Side-chain replacements in a minibinder against a Xanthomonadaceae ankyrin repeat protein

The target is an ankyrin repeat domain-containing protein from Xanthomonadaceae.

Target sequence: MTNTDLLAAIQQRNPAQVTAAIARGAQPNAHDARGYTPFHVALLTADAATARALLDGGADPRVVTKLAQGRDMGAKTLVAYRHGRAHAHPPGSREREAEFATCEGLDRLLDERGVEATLDDTHWWMKGVEDAADIADRQGRPWKAAG

Starting binder sequence: MSSIAKKFLKLGLEAVKNEKLSLDYDDLKYDFGDILALIAEGISSREEREELYREVEEKFKKIAKKQGFDFEKFKKEVERMYGFLLEDIKEEKS

Structure prediction before any mutation:
């Protein structure tokens, strides 16, 4: 019914466990209650190696979200949003650079699989930047650069 | 350099060049602001950024002329919408 083992493997960024969970019958294209597939979860929270294991296991890189509100998002939209959101980490921080590198790797993986970027992805990149300001504020770090 | 920002900038600049942008005044403000932010993020050379800013501004001035709206008012509204975000990104890249 649920993809519990698959989602745990994604959370742990463990490609071998992703492959094993799919071999045991996990459904890589099934939307959860919030409207995300396991592939979408990997794009938002994991890395290229984990996402590749999902693709190799039959995840469709073109399946979109089924969100209750707002517009459904494709894979490149989610990566663009994540890249923009990474600005919540301080400039020059290891955390920000790691998130940028992760998003670059995911974007390259999607390119390899023929997923095209669209102009709409630029909007979601900027939406990520806007949300980063809210995230930084909740962490007690002023978003706006001291000017 | 963010290669993601460069890819999105290329898409945005092509849309401007080929006049593939929305005719809606408010949509154009988002398009202009998003492109400015992408220039700030994706282009490391200050001289190259300033050249691109001028080029994009000139294109939007021509759009404003064709559609009959005041470009300077439009630009001021975009700066109000995006100014703190654009300034923060620009400061990181200076």
């Amino acid at each position: 019914m649920t993809n519990t083992d698959l989602l745990a493997a994604i959370q742990q960024r463990n490609p071998a466990q992703v492959t094993a969970a799919i071999a045991r019958g996990a459904q890589p294209n099934a939307h959860d209650a919030r409207g995300y597939t396991p592939f979408h979860v990997a794009l938002l929270t994991a890395d290229a190696a984990t996402a590749r294991a999902l693709l190799d296991g039959g995840a469709d890189p073109r399946v979109v979200t089924k969100l209750a509100q707002g517009r459904d998002m494709g894979a490149k939209t989610l990566v663009a949003y994540r890249h923009g959101r990474a600005h919540a980490h301080p400039p020059g921080s290891r955390e920000r650079e790691a998130e940028f590198a992760t998003c670059e790797g995911l974007d390259r993986l999607l390119d390899e699989r023929g997923v095209e970027a669209t102009l709409d992805d630029t909007h979601w990149w900027m939406k990520g930047v806007e949300d980063a300001a809210d995230i930084a504020d909740r962490q007690g770090r002023p978003w706006k650069a001291a000017g | 350099m963010s290669s993601i920002a460069k890819k999105f900038l290329k898409l945005g600049l092509e849309a401007v060049k080929n006049e593939k942008l929305s005719l809606d005044y408010d949509d154009l403000k988002y398009d202009f602001g998003d492109i400015l932010a992408l220039i700030a993020e994706g282009i490391s050379s200050r001289e190259e950024r300033e050249e691109l800013y001028r080029e994009v501004e000139e294109k939007f001035k021509k759009i404003a002329k064709k559609q009959g709206f005041d470009f300077e008012k439009f630009k001021k509204e975009v700066e109000r919408m995006y100014g703190f975000l654009l300034e923060d990104i620009k400061e990181e890249k200076s």

All structures and binding outcomes here are computational predictions, and none has been measured.

The first variant, D88K, ranks higher than the starting binder. In the binder's fourth helix, D88 rests against target A145, whereas lysine lies against target W143. Its longer hydrocarbon stem probably suits the aromatic ring better than a short acid does. This variant becomes the working design.

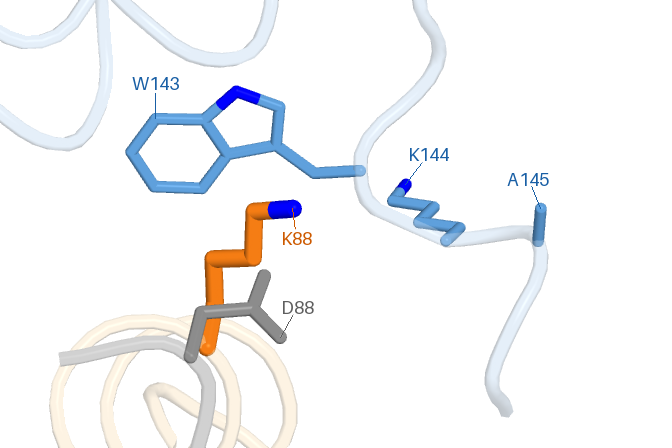
D88K beside target W143, K144 and A145, with the old side chain in gray, the new one in orange and target residues in blue. Each close-up shows one of several predicted models, with close polar atoms joined by dashes; the text counts only contacts that most of the models share.

Combining S3K with K88E ranks far lower. Binder S3, at the start of the first helix, only grazes target E104 in the working design, while K88 lies against target W143. The variant cannot be placed reliably on the target, so its contacts are unknown and this result alone cannot apportion the blame. Both replacements are dropped.

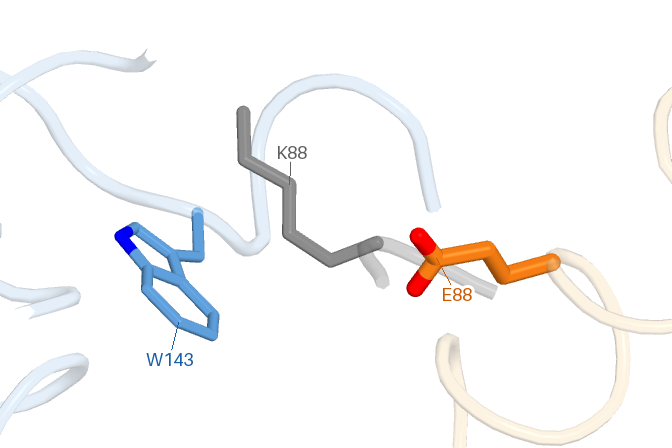
K88E near target W143, with the variant laid onto the earlier design's pose.

S3K alone is predicted to be very harmful, again leaving no dependable binding arrangement. It is therefore enough to account for the previous result. Lysine might seem a good partner for target E104, but target R108 is also nearby and may repel it. Serine stays.

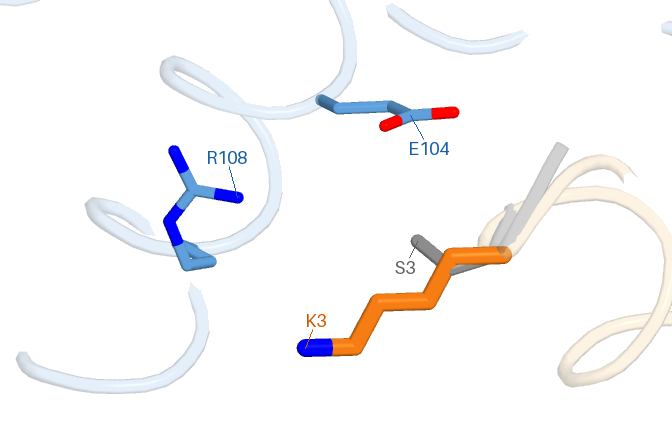
S3K near target E104 and R108.

F8Y ranks about level with the working design. In the binder's first helix, F8 sits against target A80, D121, T122 and W125. Tyrosine keeps the first three and trades W125 for A117. The site appears to accept either ring, with no evident benefit from the hydroxyl, and F8 is kept.

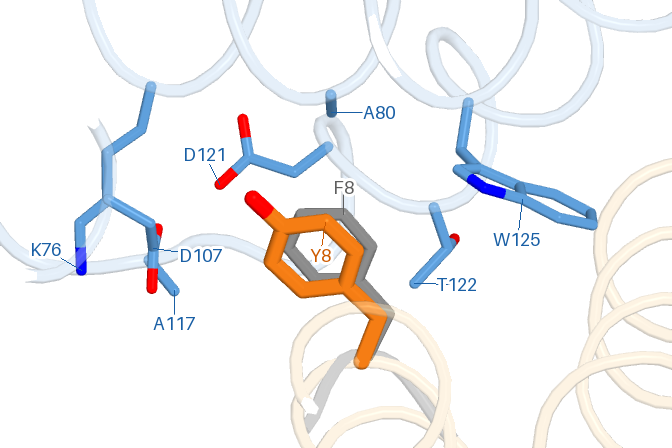
F8Y among target K76, A80, D107, A117, D121, T122 and W125.

S22E is expected to hurt binding. Neither serine nor glutamate makes a lasting contact with the target from this binder loop, so the contacts do not explain the result. The working design is unchanged.

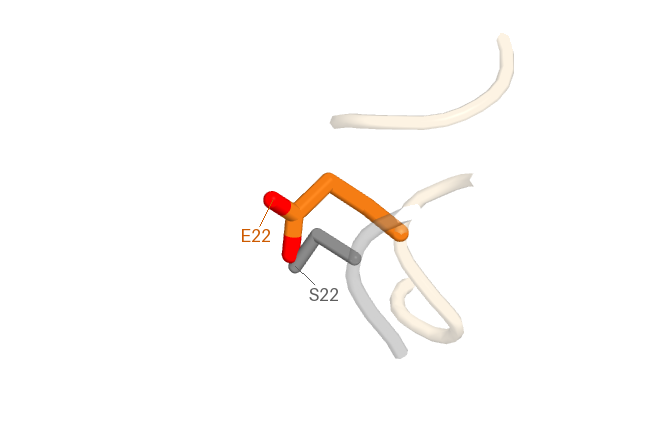
S22E, with no target residue close enough to be drawn.

A variant carrying F8K and L11F is predicted to bind much more weakly, and its position on the target becomes uncertain. It removes the binder's ring from beside target A80 and W125 and enlarges the leucine that fits against target A117 and T118. Burying a charge or crowding the neighboring site could each be costly, but the two are not separated. Neither is kept.

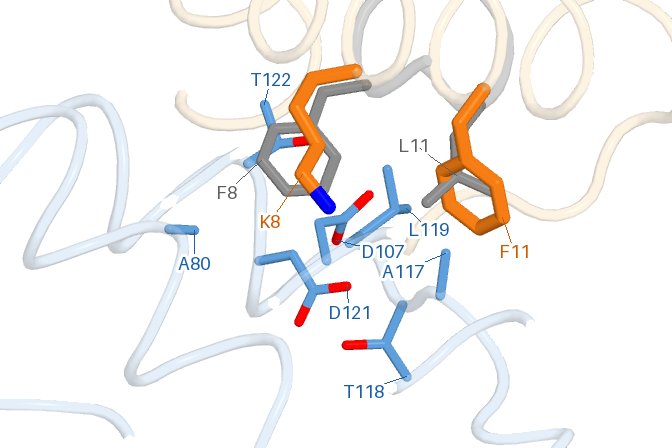
F8K and L11F with target A80, D107, A117, T118, L119, D121 and T122.

With D34I, the binder ranks far higher. In its second helix, D34 touches target T122 and M126 and hydrogen-bonds to the backbone of target H123. Isoleucine gives up that bond and nestles against all three residues. A nonpolar side chain probably suits the methionine surface better than an acid, which must shed water to sit there. Elsewhere, binder S2 gains a hydrogen bond to target E104, and binder Y30 loses contact with target H123. I34 joins K88 in the working design.

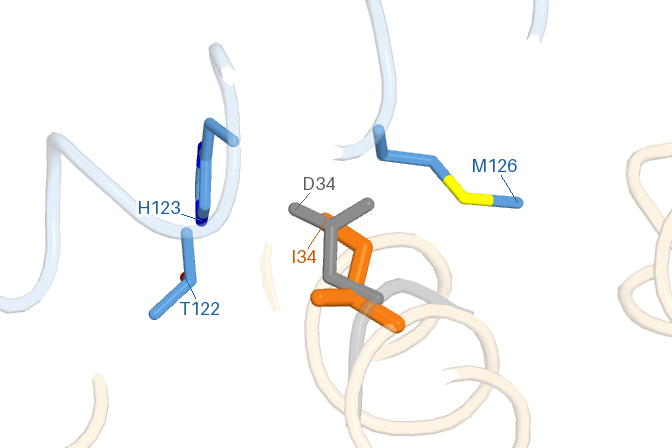
D34I beside target T122, H123 and M126.

Together, G33L and A37W are predicted to tighten binding. Both lie in the binder's second helix. G33 has no lasting target contact, whereas leucine reaches target M126. A37 touches target W125 and M126, and tryptophan extends that reach to H87 and V129. Binder Y30 also settles against target H123 and M126 and hydrogen-bonds to E130, while binder L38, E41 and Y82 lose some packing. Fuller coverage of this largely nonpolar patch is a plausible cause, though neither replacement can claim the gain alone. Both are carried forward.

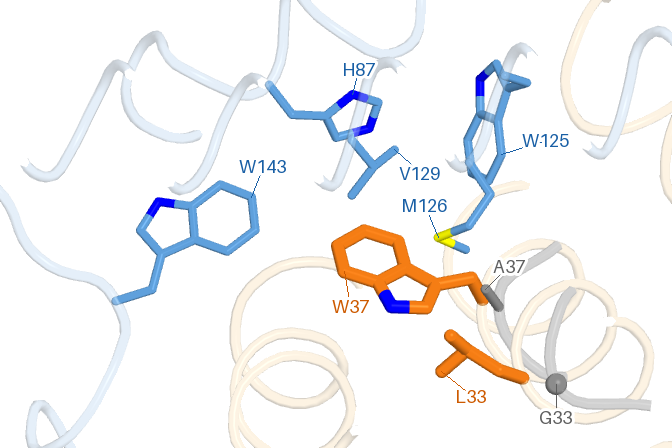
G33L and A37W with target H87, W125, M126, V129 and W143.

Y30F ranks far lower than this new working design. In the binder's second helix, phenylalanine still lies against target H123, M126 and E130, but it lacks the hydroxyl that bonds to E130. With the ring contacts preserved, the lost hydrogen bond is the likely cause. Tyrosine is retained.

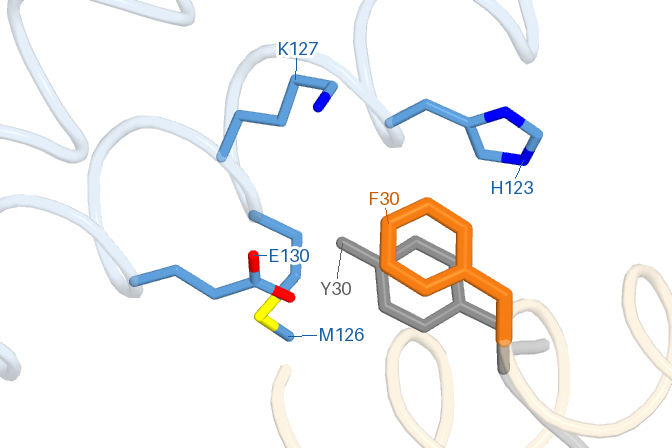
Y30F beside target H123, M126, K127 and E130.

K20Y is predicted to weaken binding greatly. Both side chains only brush target L119 from a binder loop, yet the binder shifts on the target. Binder L33, F84 and L85 lose contact with target M126, K144 and W143, respectively. In exchange, binder E41 meets target W125 and binder K88 forms a salt bridge with target D137. The lost packing may outweigh these gains, but the local contacts do not explain the shift. K20 stays.

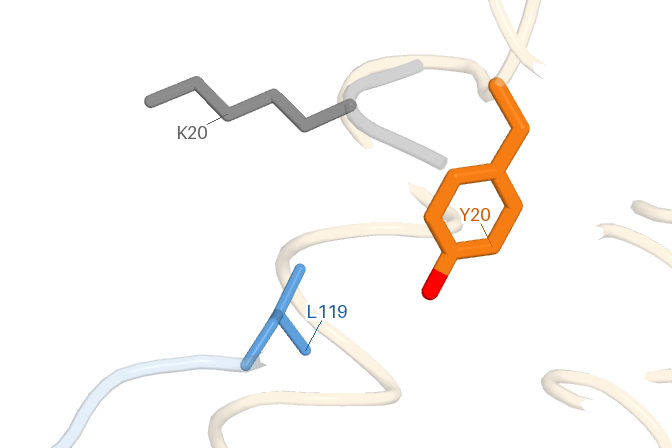
K20Y near target L119, with the old binder laid onto the new pose.

The pair D31S and K88R is expected to hurt badly, and no reliable placement emerges. In the working design, D31 in the binder's second helix hydrogen-bonds to target H123, and binder K88 rests on target W143. Serine may be too short for that bond, or arginine's broad tip may fit poorly. Neither is tested alone, and both are discarded.

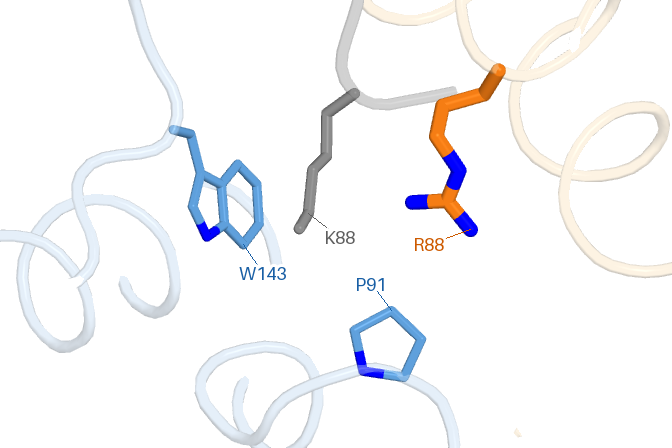
K88R near target P91 and W143, with the variant laid onto the earlier design's pose.

S3R with I4L ranks lower. Binder S3 now hydrogen-bonds to target E104 through both backbone and side chain. Arginine keeps only the backbone bond and brings its positive charge close to target R108. Leucine preserves binder I4's packing with target H83, C103, E104 and D107, but loses its backbone bond to E104. Binder S2 trades its bond to E104 for contact with target F100, and binder F8 and L11 each lose a contact. Repulsion would fit the S3K result too, though I4L may contribute. The pair is not adopted.

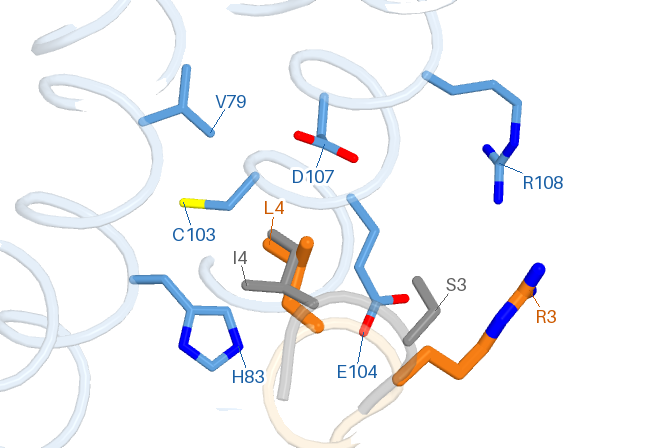
S3R and I4L with target V79, H83, C103, E104, D107 and R108.

L33I is predicted to be very harmful. Binder L33 lies firmly against target M126, which isoleucine scarcely reaches, although binder E41 gains packing with target H87 and W125. Isoleucine branches closer to the backbone, so shape seems to matter here as well as nonpolar character. Leucine remains.

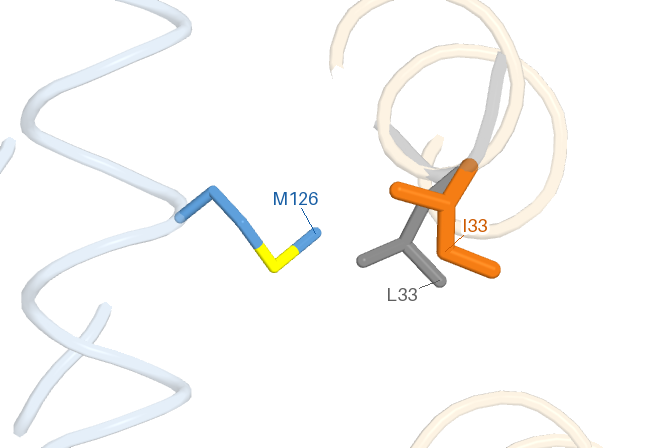
L33I beside target M126.

For Y82F, predicted binding is much weaker. Y82, in the binder's fourth helix, only skims target E130, and phenylalanine makes no lasting contact. The binder shifts, bringing its K88 against target A133 but losing the I4 backbone bond to target E104, the Y30 packing with target E130 and the L33 contact with target M126. The hydroxyl may help hold the arrangement together, though its faint contact hardly explains so large an effect. Y82 is kept.

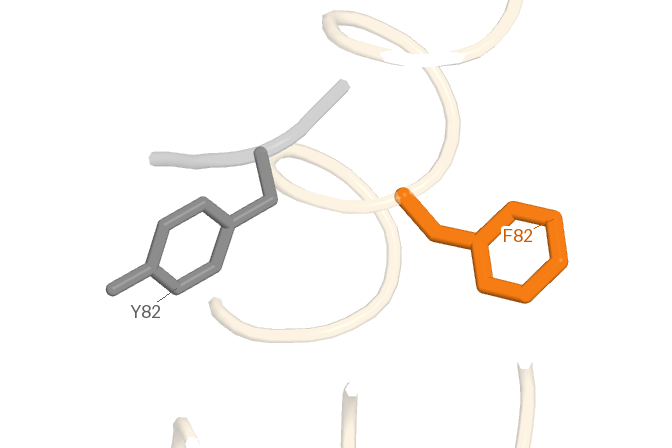
Y82F, with the old binder laid onto the new pose and no target residue close enough to be drawn.

S3K combined with L21K ranks far lower, and the complex cannot be modelled with confidence. Binder S3 bonds to target E104 in the working design, while binder L21, in a loop, lightly touches target L119. S3K has already had this effect alone, so little can be learned about L21K. Neither is adopted.

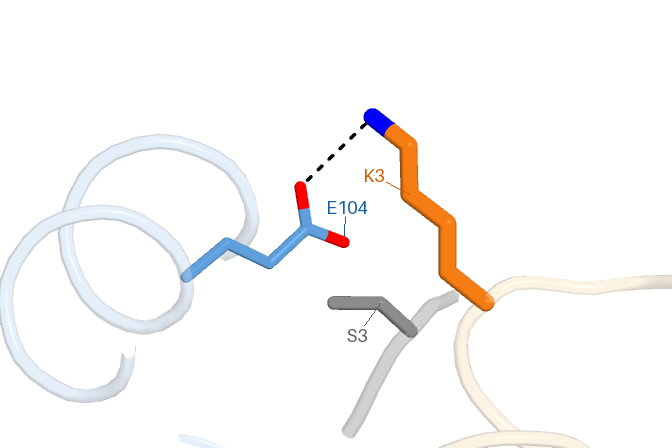
S3K near target E104.

The best design overall carries G33L, D34I, A37W and D88K. It ranks far higher than the starting binder, and its interface is predicted with confidence.

Final binder sequence: MSSIAKKFLKLGLEAVKNEKLSLDYDDLKYDFLIILWLIAEGISSREEREELYREVEEKFKKIAKKQGFDFEKFKKEVERMYGFLLEKIKEEKS

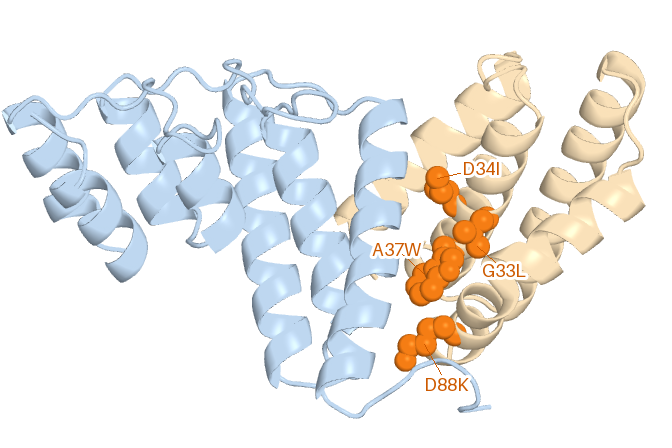
The final complex, with the target in pale blue, the binder in pale orange and side chains that differ from the start as orange spheres.

The predictions favor nonpolar coverage of the target helix around T122, H123, W125, M126 and V129. The binder supplies this with leucine at 33, isoleucine at 34 and tryptophan at 37, bordered by hydrogen bonds from Y30 to target E130 and from D31 to target H123. In the binder's first helix, the favored arrangement has a small serine at 3 beside target E104, nonpolar I4 and L11, and an aromatic ring at 8. Near target W143, binder F84 and L85 provide packing, and lysine is preferred to aspartate at 88.

The predictions argue against long positive side chains at binder position 3, isoleucine at 33, and removing the hydroxyl from Y30 or Y82. They also disfavor K20Y and S22E, a reminder that binder loop residues can matter even when they make little or no contact with the target.